Biochemist: How does a binder grip an exposed strand edge, which offers backbone hydrogen bonds, while covering a greasy patch ringed by charges? The target is a metallo-beta-lactamase domain-containing protein from Gammaproteobacteria.

Target: MKVTFYGVRGSIPTPGPDTARYGGNTPCVVLESDAGQKLILDAGTGLRLASNEFENYNDTIHLLLSHHHWDHVQGFPFFAPIFNKGTNLTIYPGNTTLNHDTAILDQMSKSYFPVKFHQLPSTITIKKTNFSVDDGIEIGDFIIQAMDMNHPDGGSAYRILCDNQILVYATDNELVAPVSHNVHSIMQWTEFCKNADLLIHDAQYLDNEMTQKFGWGHSSVSETLNLAHNANVKMLSLFSHDPSRSDEQIDDLTAKILKTNPSFSFFFAKEGQSLTLRG

Starting minibinder: LELKLPDGLTVTASSASTLIDSDGELVAVESAKVSNAKNPKALYELAEAIAEEISSDSDFDDDSDLEITITNSDDGDDDNGDMDLKVVKR

Backbone model:
């Protein structure tokens, strides 16, 4: 299974010289099976860059959304395949309030964008699937389980099995959350992430920031490192970087974490990075 | 049949069927031709109303999947928001 990061920045796009190495595009990750089937995770501004992967792609395009906040849907109007009559796109909304299921299209129906959704030549399906933590649902070559995120207005984290590899995608998740959105305990998150070959998890904040950031729907780097250790993951991708987090700060954090000799491989997610998971 | 709905959404034709898919699962399908479909939320609300009607009259589980497919109508005018709506319950 191949994994490509097109957007790794949380909350808002952050173009600029201080963020250029890790990237300022908002979340988008593309998975590819060994058989060449693809699955898109989120539609942040990175989705525009992902368009090139689909130029000669003849299968249904599957787009799996964590939730419908702007940084996870804003790239959709610039996803080139939606302008092709032959494109079949299936969108799987995150488990949020029901009136959020169309948010990805709603941005194309007002003064925000000149092309309205009803003018799109592609075939668009919104599929509200009852994902669970227990049973996997097949989407192409991918078997998918889901768990509700500890995030304002909710959303979905995904456990994905493909090519005998396990990937967990958990963006915008607050591991130690206030009662208002503490849907799952840290023990339940540990079980959901157990034995992942790759964990992609929110690590937007530092410990010294948590007092002011409590309840905003994100985790600290330290909390995410502890999750990866306790879940026995092989590799951790620290994801959803804070808009103010510079490339130099990320390098300094990497060096500090390496000195602790973690039980797993890790990296801060980097725009344009691609890796292949092997058993 | 022409039904006028909130936000000026109009249903100009509809059909419904129940079938068994290739995996042996019960599937209910309703197709509608709609006009003035310029609001995605209004389209989705119509699709949910269709799905609720299907569920009340059938043997579907509470955990059944809902698919809403939206396509430009082949014989419609893009400026008028003429669309084909397909609702599938599994």
């Amino acid at each position: 299974m191949k994994v490509t990061f097109y957007g790794v920045r949380g909350s808002i796009p952050t173009p600029g010289p201080d963020t250029a190495r890790y990237g300022g595009n908002t979340p988008c990750v593309v998975l590819e099976s060994d058989a060449g089937q693809k699955l898109i995770l989120d539609a942040g501004t990175g989705l525009r860059l992902a368009s090139n992967e689909f130029e000669n792609y003849n299968d249904t395009i599957h787009l799996l959304l964590s939730h419908h906040h702007w940084d996870h849907v804003q790239g959709f109007p610039f996803f080139a395949p939606i302008f092709n009559k032959g494109t079949n796109l299936t969108i799987y909304p995150g488990n949020t309030t029901l009136n959020h299921d169309t948010a990805i299209l709603d941005q194309m129906s007002k003064s925000y964008f000149p092309v309205k959704f009803h003018q799109l030549p592609s075939t668009i399906t919104i599929k509200k699937t009852n994902f669970s933590v227990d049973d996997g649902i097949e989407i192409g070559d991918f078997i998918i389980q889901a768990m509700d995120m500890n995030h304002p207005d909710g959303g979905s984290a995904y456990r994905i099995l493909c090519d005998n590899q396990i990937l967990v995608y958990a963006t915008d998740n607050e591991l130690v959350a206030p009662v208002s959105h503490n849907v799952h305990s840290i023990m339940q998150w540990t079980e959901f992430c157990k034995n992942a070959d790759l964990l992609i998890h929110d690590a937007q904040y530092l410990d010294n920031e948590m007092t002011q950031k409590f309840g905003w729907g994100h985790s600290s780097v330290s909390e995410t490192l502890n999750l990866a250790h306790n879940a026995n993951v092989k590799m951790l991708s620290l994801f959803s970087h804070d808009p103010s987090r510079s490339d130099e700060q990320i390098d300094d954090l990497t060096a500090k974490i390496l000195k602790t000799n973690p039980s797993f491989s890790f990296f801060f997610a980097k725009e344009g990075q691609s890796l292949t998971l092997r058993g | 049949l022409e039904l006028k709905l909130p936000d000026g959404l109009t249903v100009t034709a509809s059909s419904a069927s129940t079938l068994i898919d290739s995996d042996g699962e019960l599937v209910a399908v309703e197709s509608a031709k709609v006009s003035n479909a310029k609001n995605p939320k209004a389209l989705y609300e119509l699709a949910e109303a269709i799905a609720e009607e299907i569920s009340s009259d059938s043997d579907f589980d509470d955990d059944s999947d809902l698919e809403i497919t939206i396509t430009n109508s082949d014989d419609g005018d893009d400026d008028n928001g003429d669309m084909d709506l397909k609702v599938v319950k599994r």

Structural biologist: Every structure and binding outcome here is computed, not measured. The binder's fourth strand pairs L66, I68 and I70 with target K128, I126 and I124. Its first helix rests P40 and L43 against target F117.

Biochemist: Binder Y44 hydrogen-bonds to target D101 and touches T102 and I126. What does Y44F do?

Structural biologist: Predicted binding is stronger, making this the current lead. The ring trades target D101 for L105, and binder I70 gains contact with target F117 and I124. Nonpolar packing may repay the lost hydrogen bond in this setting.

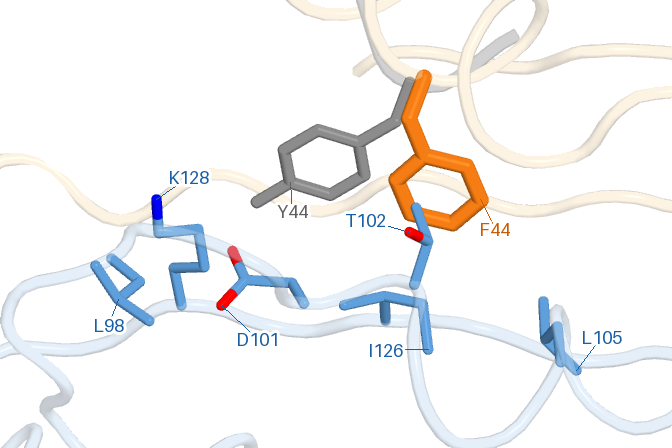
Y44F near target D101, T102, L105 and I126, with the old side chain gray, the new orange and target residues blue. Dashes in these pictures mark polar contacts in a single prediction; the text goes by what most predictions agree on, which may be fewer bonds.

Biochemist: And N39V, T69E and D79N? T69 hydrogen-bonds to target T125, while the two loop residues graze target F117 and Q119.

Structural biologist: Predicted binding is far weaker. No reliable pose emerges, so contacts cannot explain why.

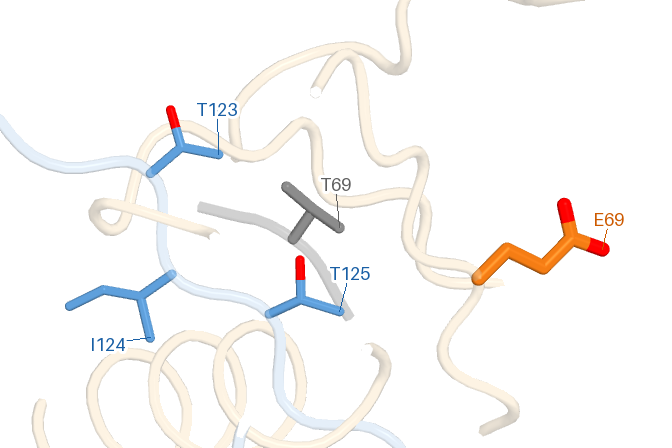
T69E, overlaid on the earlier pose, beside target T123, I124 and T125.

Biochemist: What about L43F, where the helix meets target F117?

Structural biologist: That makes predicted binding much weaker. The ring still touches F117, but binder P40 loses target D106, and binder T71 its hydrogen bond to target T123. Extra bulk may shift the binder.

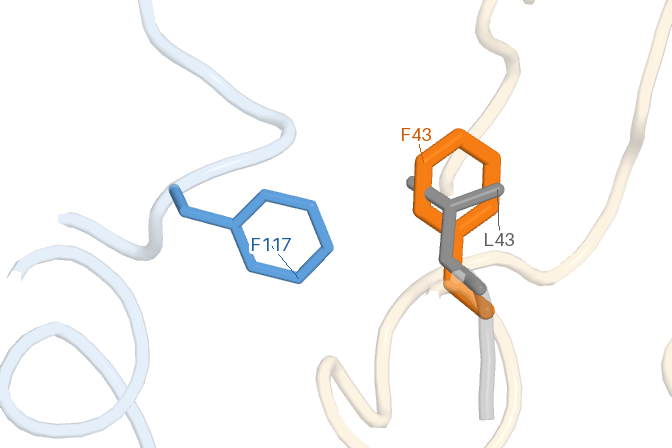
L43F beside target F117.

Biochemist: Take E67Y, I68Y and I70M. E67 forms a salt bridge with target K127, I68 pairs with I126, and I70 contacts F117 and I124.

Structural biologist: The variant has weaker predicted binding. Strand pairing survives, with Y67 hydrogen-bonding to target K127, Y68 touching K128 and M70 trading F117 for I126. Binder L66 loses its packing against K128, so Y68 may intrude, though no swap is isolated.

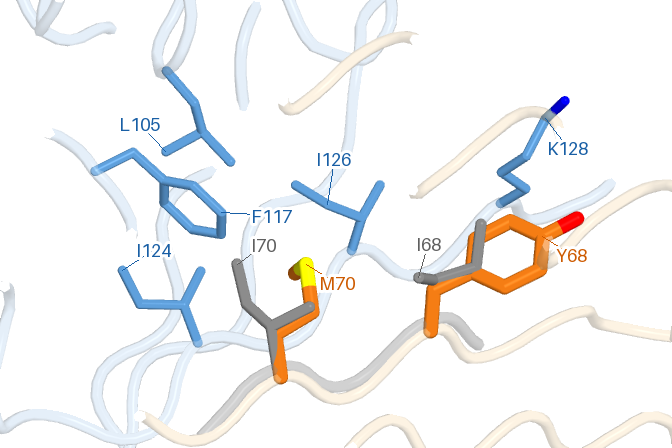
I70M and I68Y near target F117, I124, I126 and K128.

Biochemist: How do F44I and E67N fare, replacing the ring on target T102, L105 and I126 and the bridge to K127?

Structural biologist: Binding is predicted to be far weaker. Without a dependable pose, I cannot trace that to either swap.

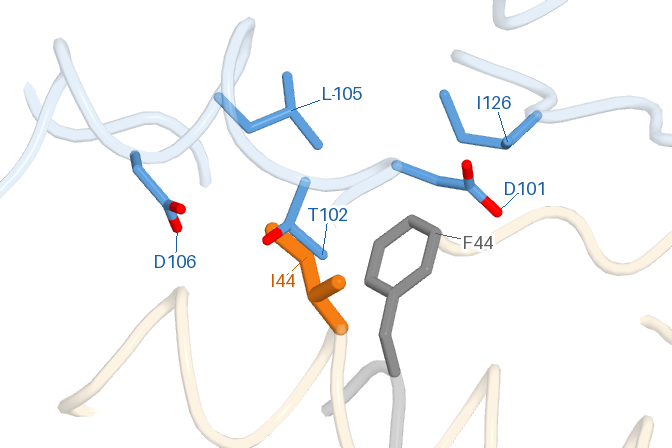
F44I, overlaid on the earlier pose, near target T102, L105 and I126.

Biochemist: Suppose that ring regains its hydroxyl through F44Y, alongside D78N, whose loop backbone hydrogen-bonds to target H118.

Structural biologist: Predicted binding is about the same, so the current lead stays. Y44 recovers target D101 but leaves L105 and I126, while N78 adds a hydrogen bond to H118's backbone. Gains and losses may cancel.

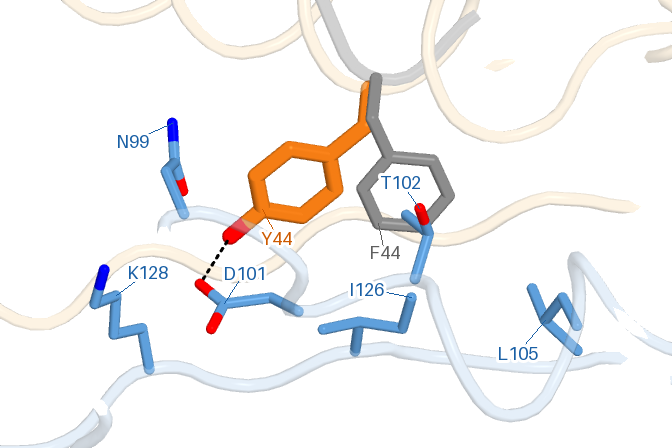
F44Y near target D101, T102, L105 and I126.

Biochemist: What of E67I, I70M and D78N, at the contacts with target K127, with F117 and I124, and with H118?

Structural biologist: Stronger predicted binding makes this the current lead. I67 lies against target K127 without a salt bridge, M70 spans I124 and I126, and N78 adds its bond to H118's backbone. Flexible methionine plausibly suits that nonpolar surface, but the credit belongs to the set.

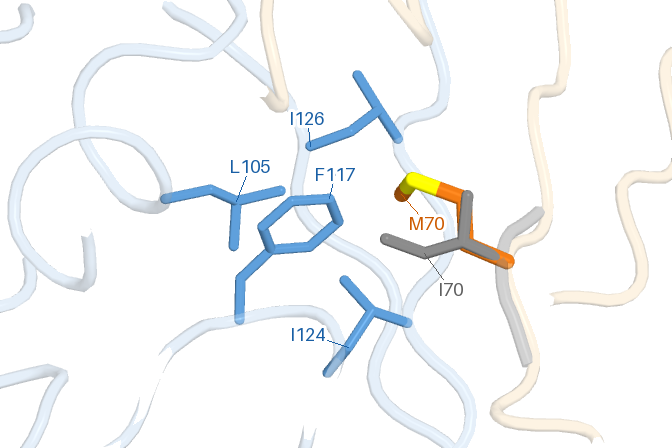
I70M near target F117, I124 and I126.

Biochemist: And I67D with M70F, changing the residues on target K127 and on I124 and I126?

Structural biologist: Predicted binding turns out weaker. D67 makes a salt bridge with K127, while F70 keeps its backbone bond but loses the side-chain packing. A charge pair apparently cannot make up for the nonpolar contact given up.

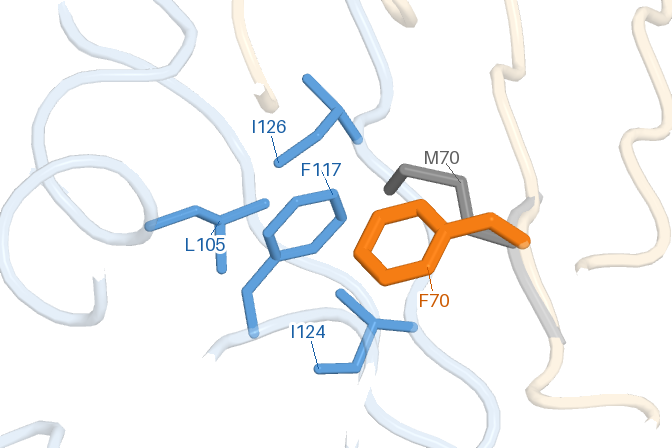
M70F near target L105, F117, I124 and I126.

Biochemist: Consider S22A with F44Y. Loop residue S22 has no lasting target contact, and F44 now touches target T102 and I126.

Structural biologist: Predicted binding is stronger, and both swaps enter the current lead. Y44 hydrogen-bonds to target D101, this time keeping I126, although binder E48 loses a salt bridge to target K128. Combining the bond with packing may help, or A22 may act indirectly.

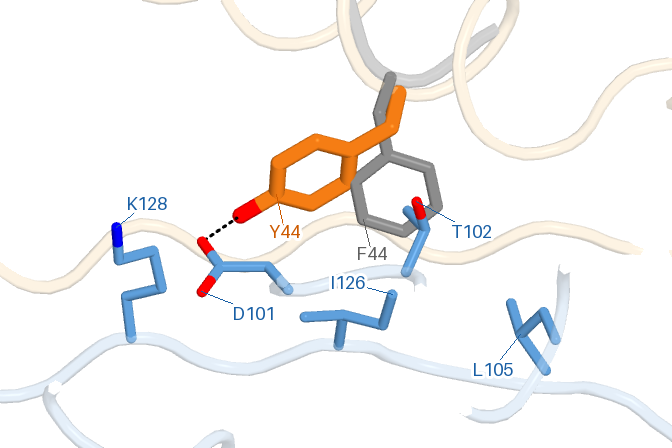
F44Y beside target D101, T102 and I126.

Biochemist: I68 pairs with target I126 through its backbone. Does I68V matter?

Structural biologist: Predicted binding is essentially unchanged, and isoleucine stays. Valine keeps the pairing, probably because both beta-branched residues suit a strand.

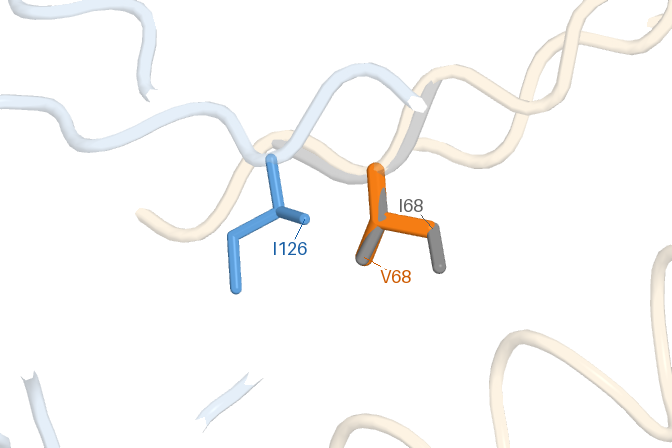
I68V beside target I126.

Biochemist: What if I68V comes with M70F and D77N? In the current lead, M70 touches target F117, I124 and I126, and D77's loop backbone bonds to Q119.

Structural biologist: There is little change in predicted binding, and nothing carries forward. The backbone bonds persist, and F70 settles against target L105 and F117, perhaps an even trade.

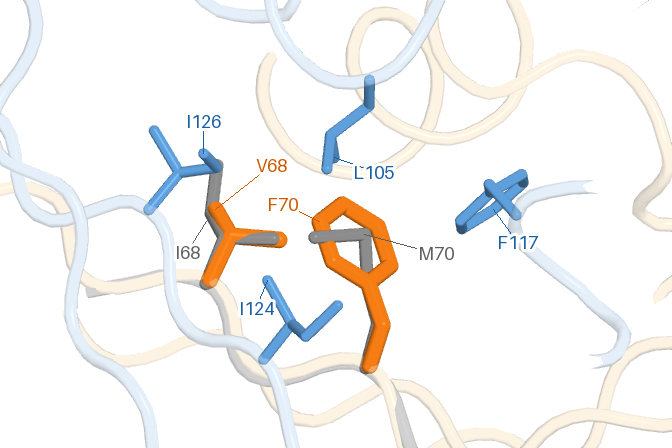
M70F and I68V near target L105, F117, I124 and I126.

Biochemist: And M70F on that same patch with N39D, at a loop position lacking steady contact?

Structural biologist: Predicted binding holds level, so neither is kept. F70 touches target F117 and I126. D39 approaches the like-charged target D106 with no evident net cost.

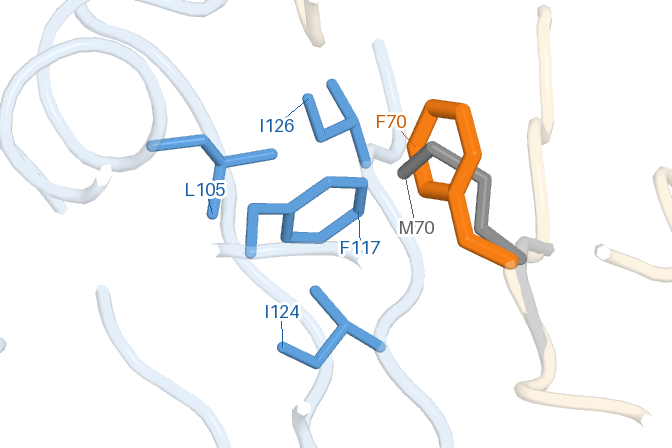
M70F near target F117, I124 and I126.

Biochemist: How about just M70F and D77N, at that patch and target Q119?

Structural biologist: The current lead stays, as predicted binding is similar. F70 again meets target F117 and I126. The Q119 bond survives, presumably because it uses the binder's backbone.

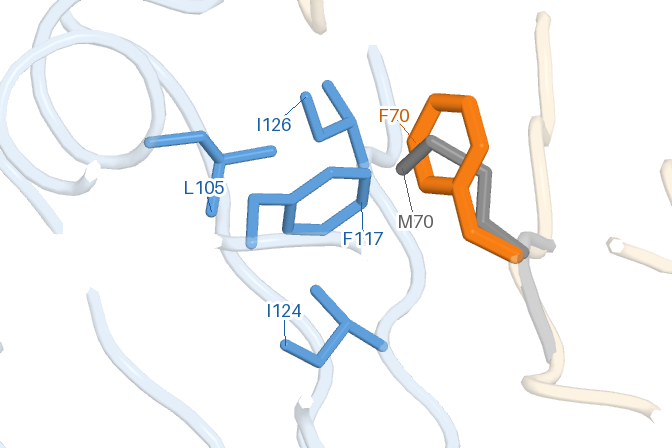
M70F facing target L105, F117, I124 and I126.

Biochemist: What follows from K38L, I50V and N80D? Loop residue K38 leans on target H118, while the others make no steady contact.

Structural biologist: Weaker predicted binding. L38 still touches H118, but binder N78 stops packing there. That loop contact may matter, though the responsible swap is unclear.

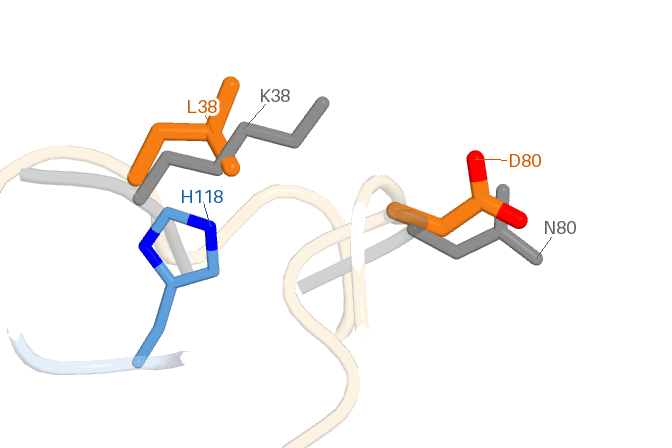
K38L and N80D with target H118.

Biochemist: And S58D, in a loop without steady contact, plus I68V opposite target I126?

Structural biologist: Predicted binding barely moves, and neither is adopted. D58 finds no partner, and V68 preserves the strand pairing.

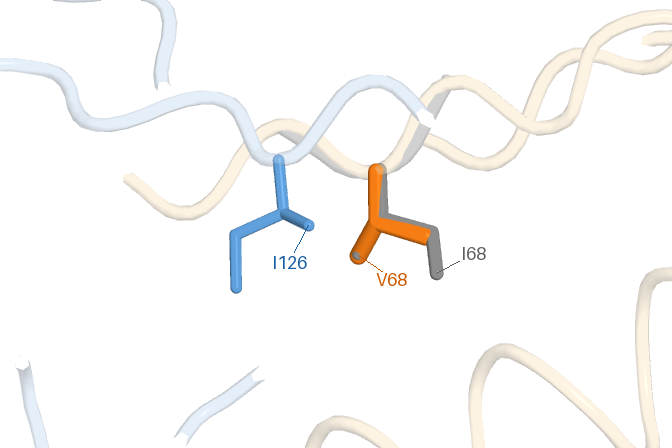
I68V opposite target I126.

Biochemist: Take I67W, M70F and N78K, at target K127, the nonpolar patch and H118, respectively.

Structural biologist: Predicted binding becomes far weaker. W67 still touches K127, but binder D65 loses its salt bridge there. F70 packs only against target I126, and K78 turns toward Q119, losing the extra H118 bond. Since other F70 variants are tolerated, W67 or K78 seems likelier to be responsible.

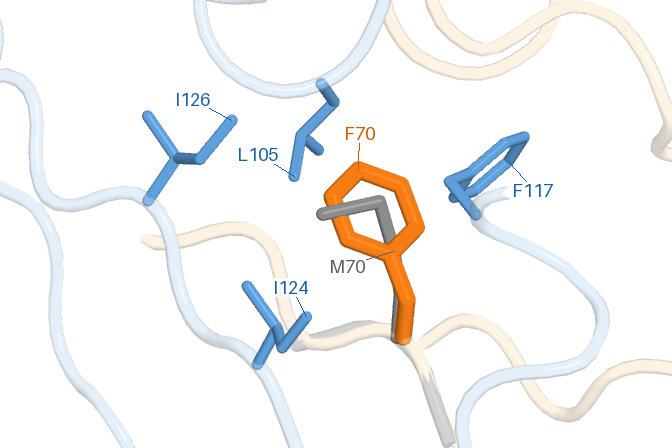
M70F alongside target F117, I124 and I126.

Biochemist: What about K38E, against target H118, with I68F, paired to target I126?

Structural biologist: This variant shows much weaker predicted binding. Both contacts remain, so they don't explain it. Losing the lysine or crowding the strand with a ring could each contribute.

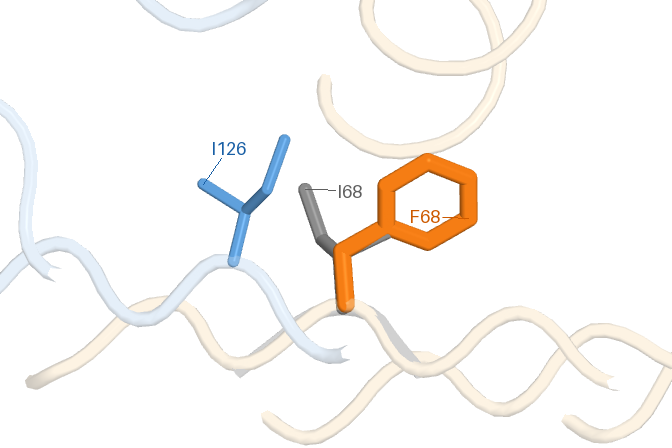
I68F beside target I126.

Biochemist: Which design comes out best overall?

Structural biologist: The one carrying S22A, E67I, I70M and D78N, with the original Y44 restored. Its predicted binding is far stronger than the starting design's, and its interface is modelled with confidence.

Final design: LELKLPDGLTVTASSASTLIDADGELVAVESAKVSNAKNPKALYELAEAIAEEISSDSDFDDDSDLIITMTNSDDGDNDNGDMDLKVVKR

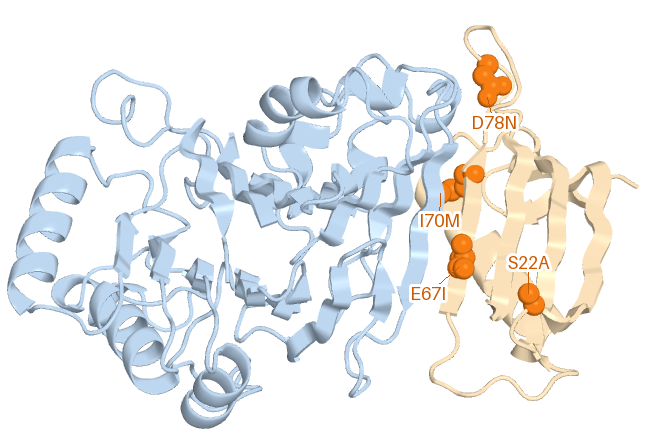
The final complex, with the target pale blue, the binder pale orange and side chains that differ from the start as orange spheres.

Biochemist: So what does this target want from a binder?

Structural biologist: The predictions favor backbone pairing from binder positions 66, 68 and 70 to target K128, I126 and I124, with binder P40, L43 and M83 covering target F117. In the binder, they favor tyrosine or phenylalanine at 44, depending on context, isoleucine or valine at 68, and methionine at 70, where phenylalanine is often tolerated. I67 against target K127 and N78 against target H118 are favored as a set with M70.

The clearest thing to avoid is phenylalanine at 43. Rings at 68, replacement of K38, and tryptophan at 67 with lysine at 78 also accompany weaker predicted binding, though always alongside other swaps.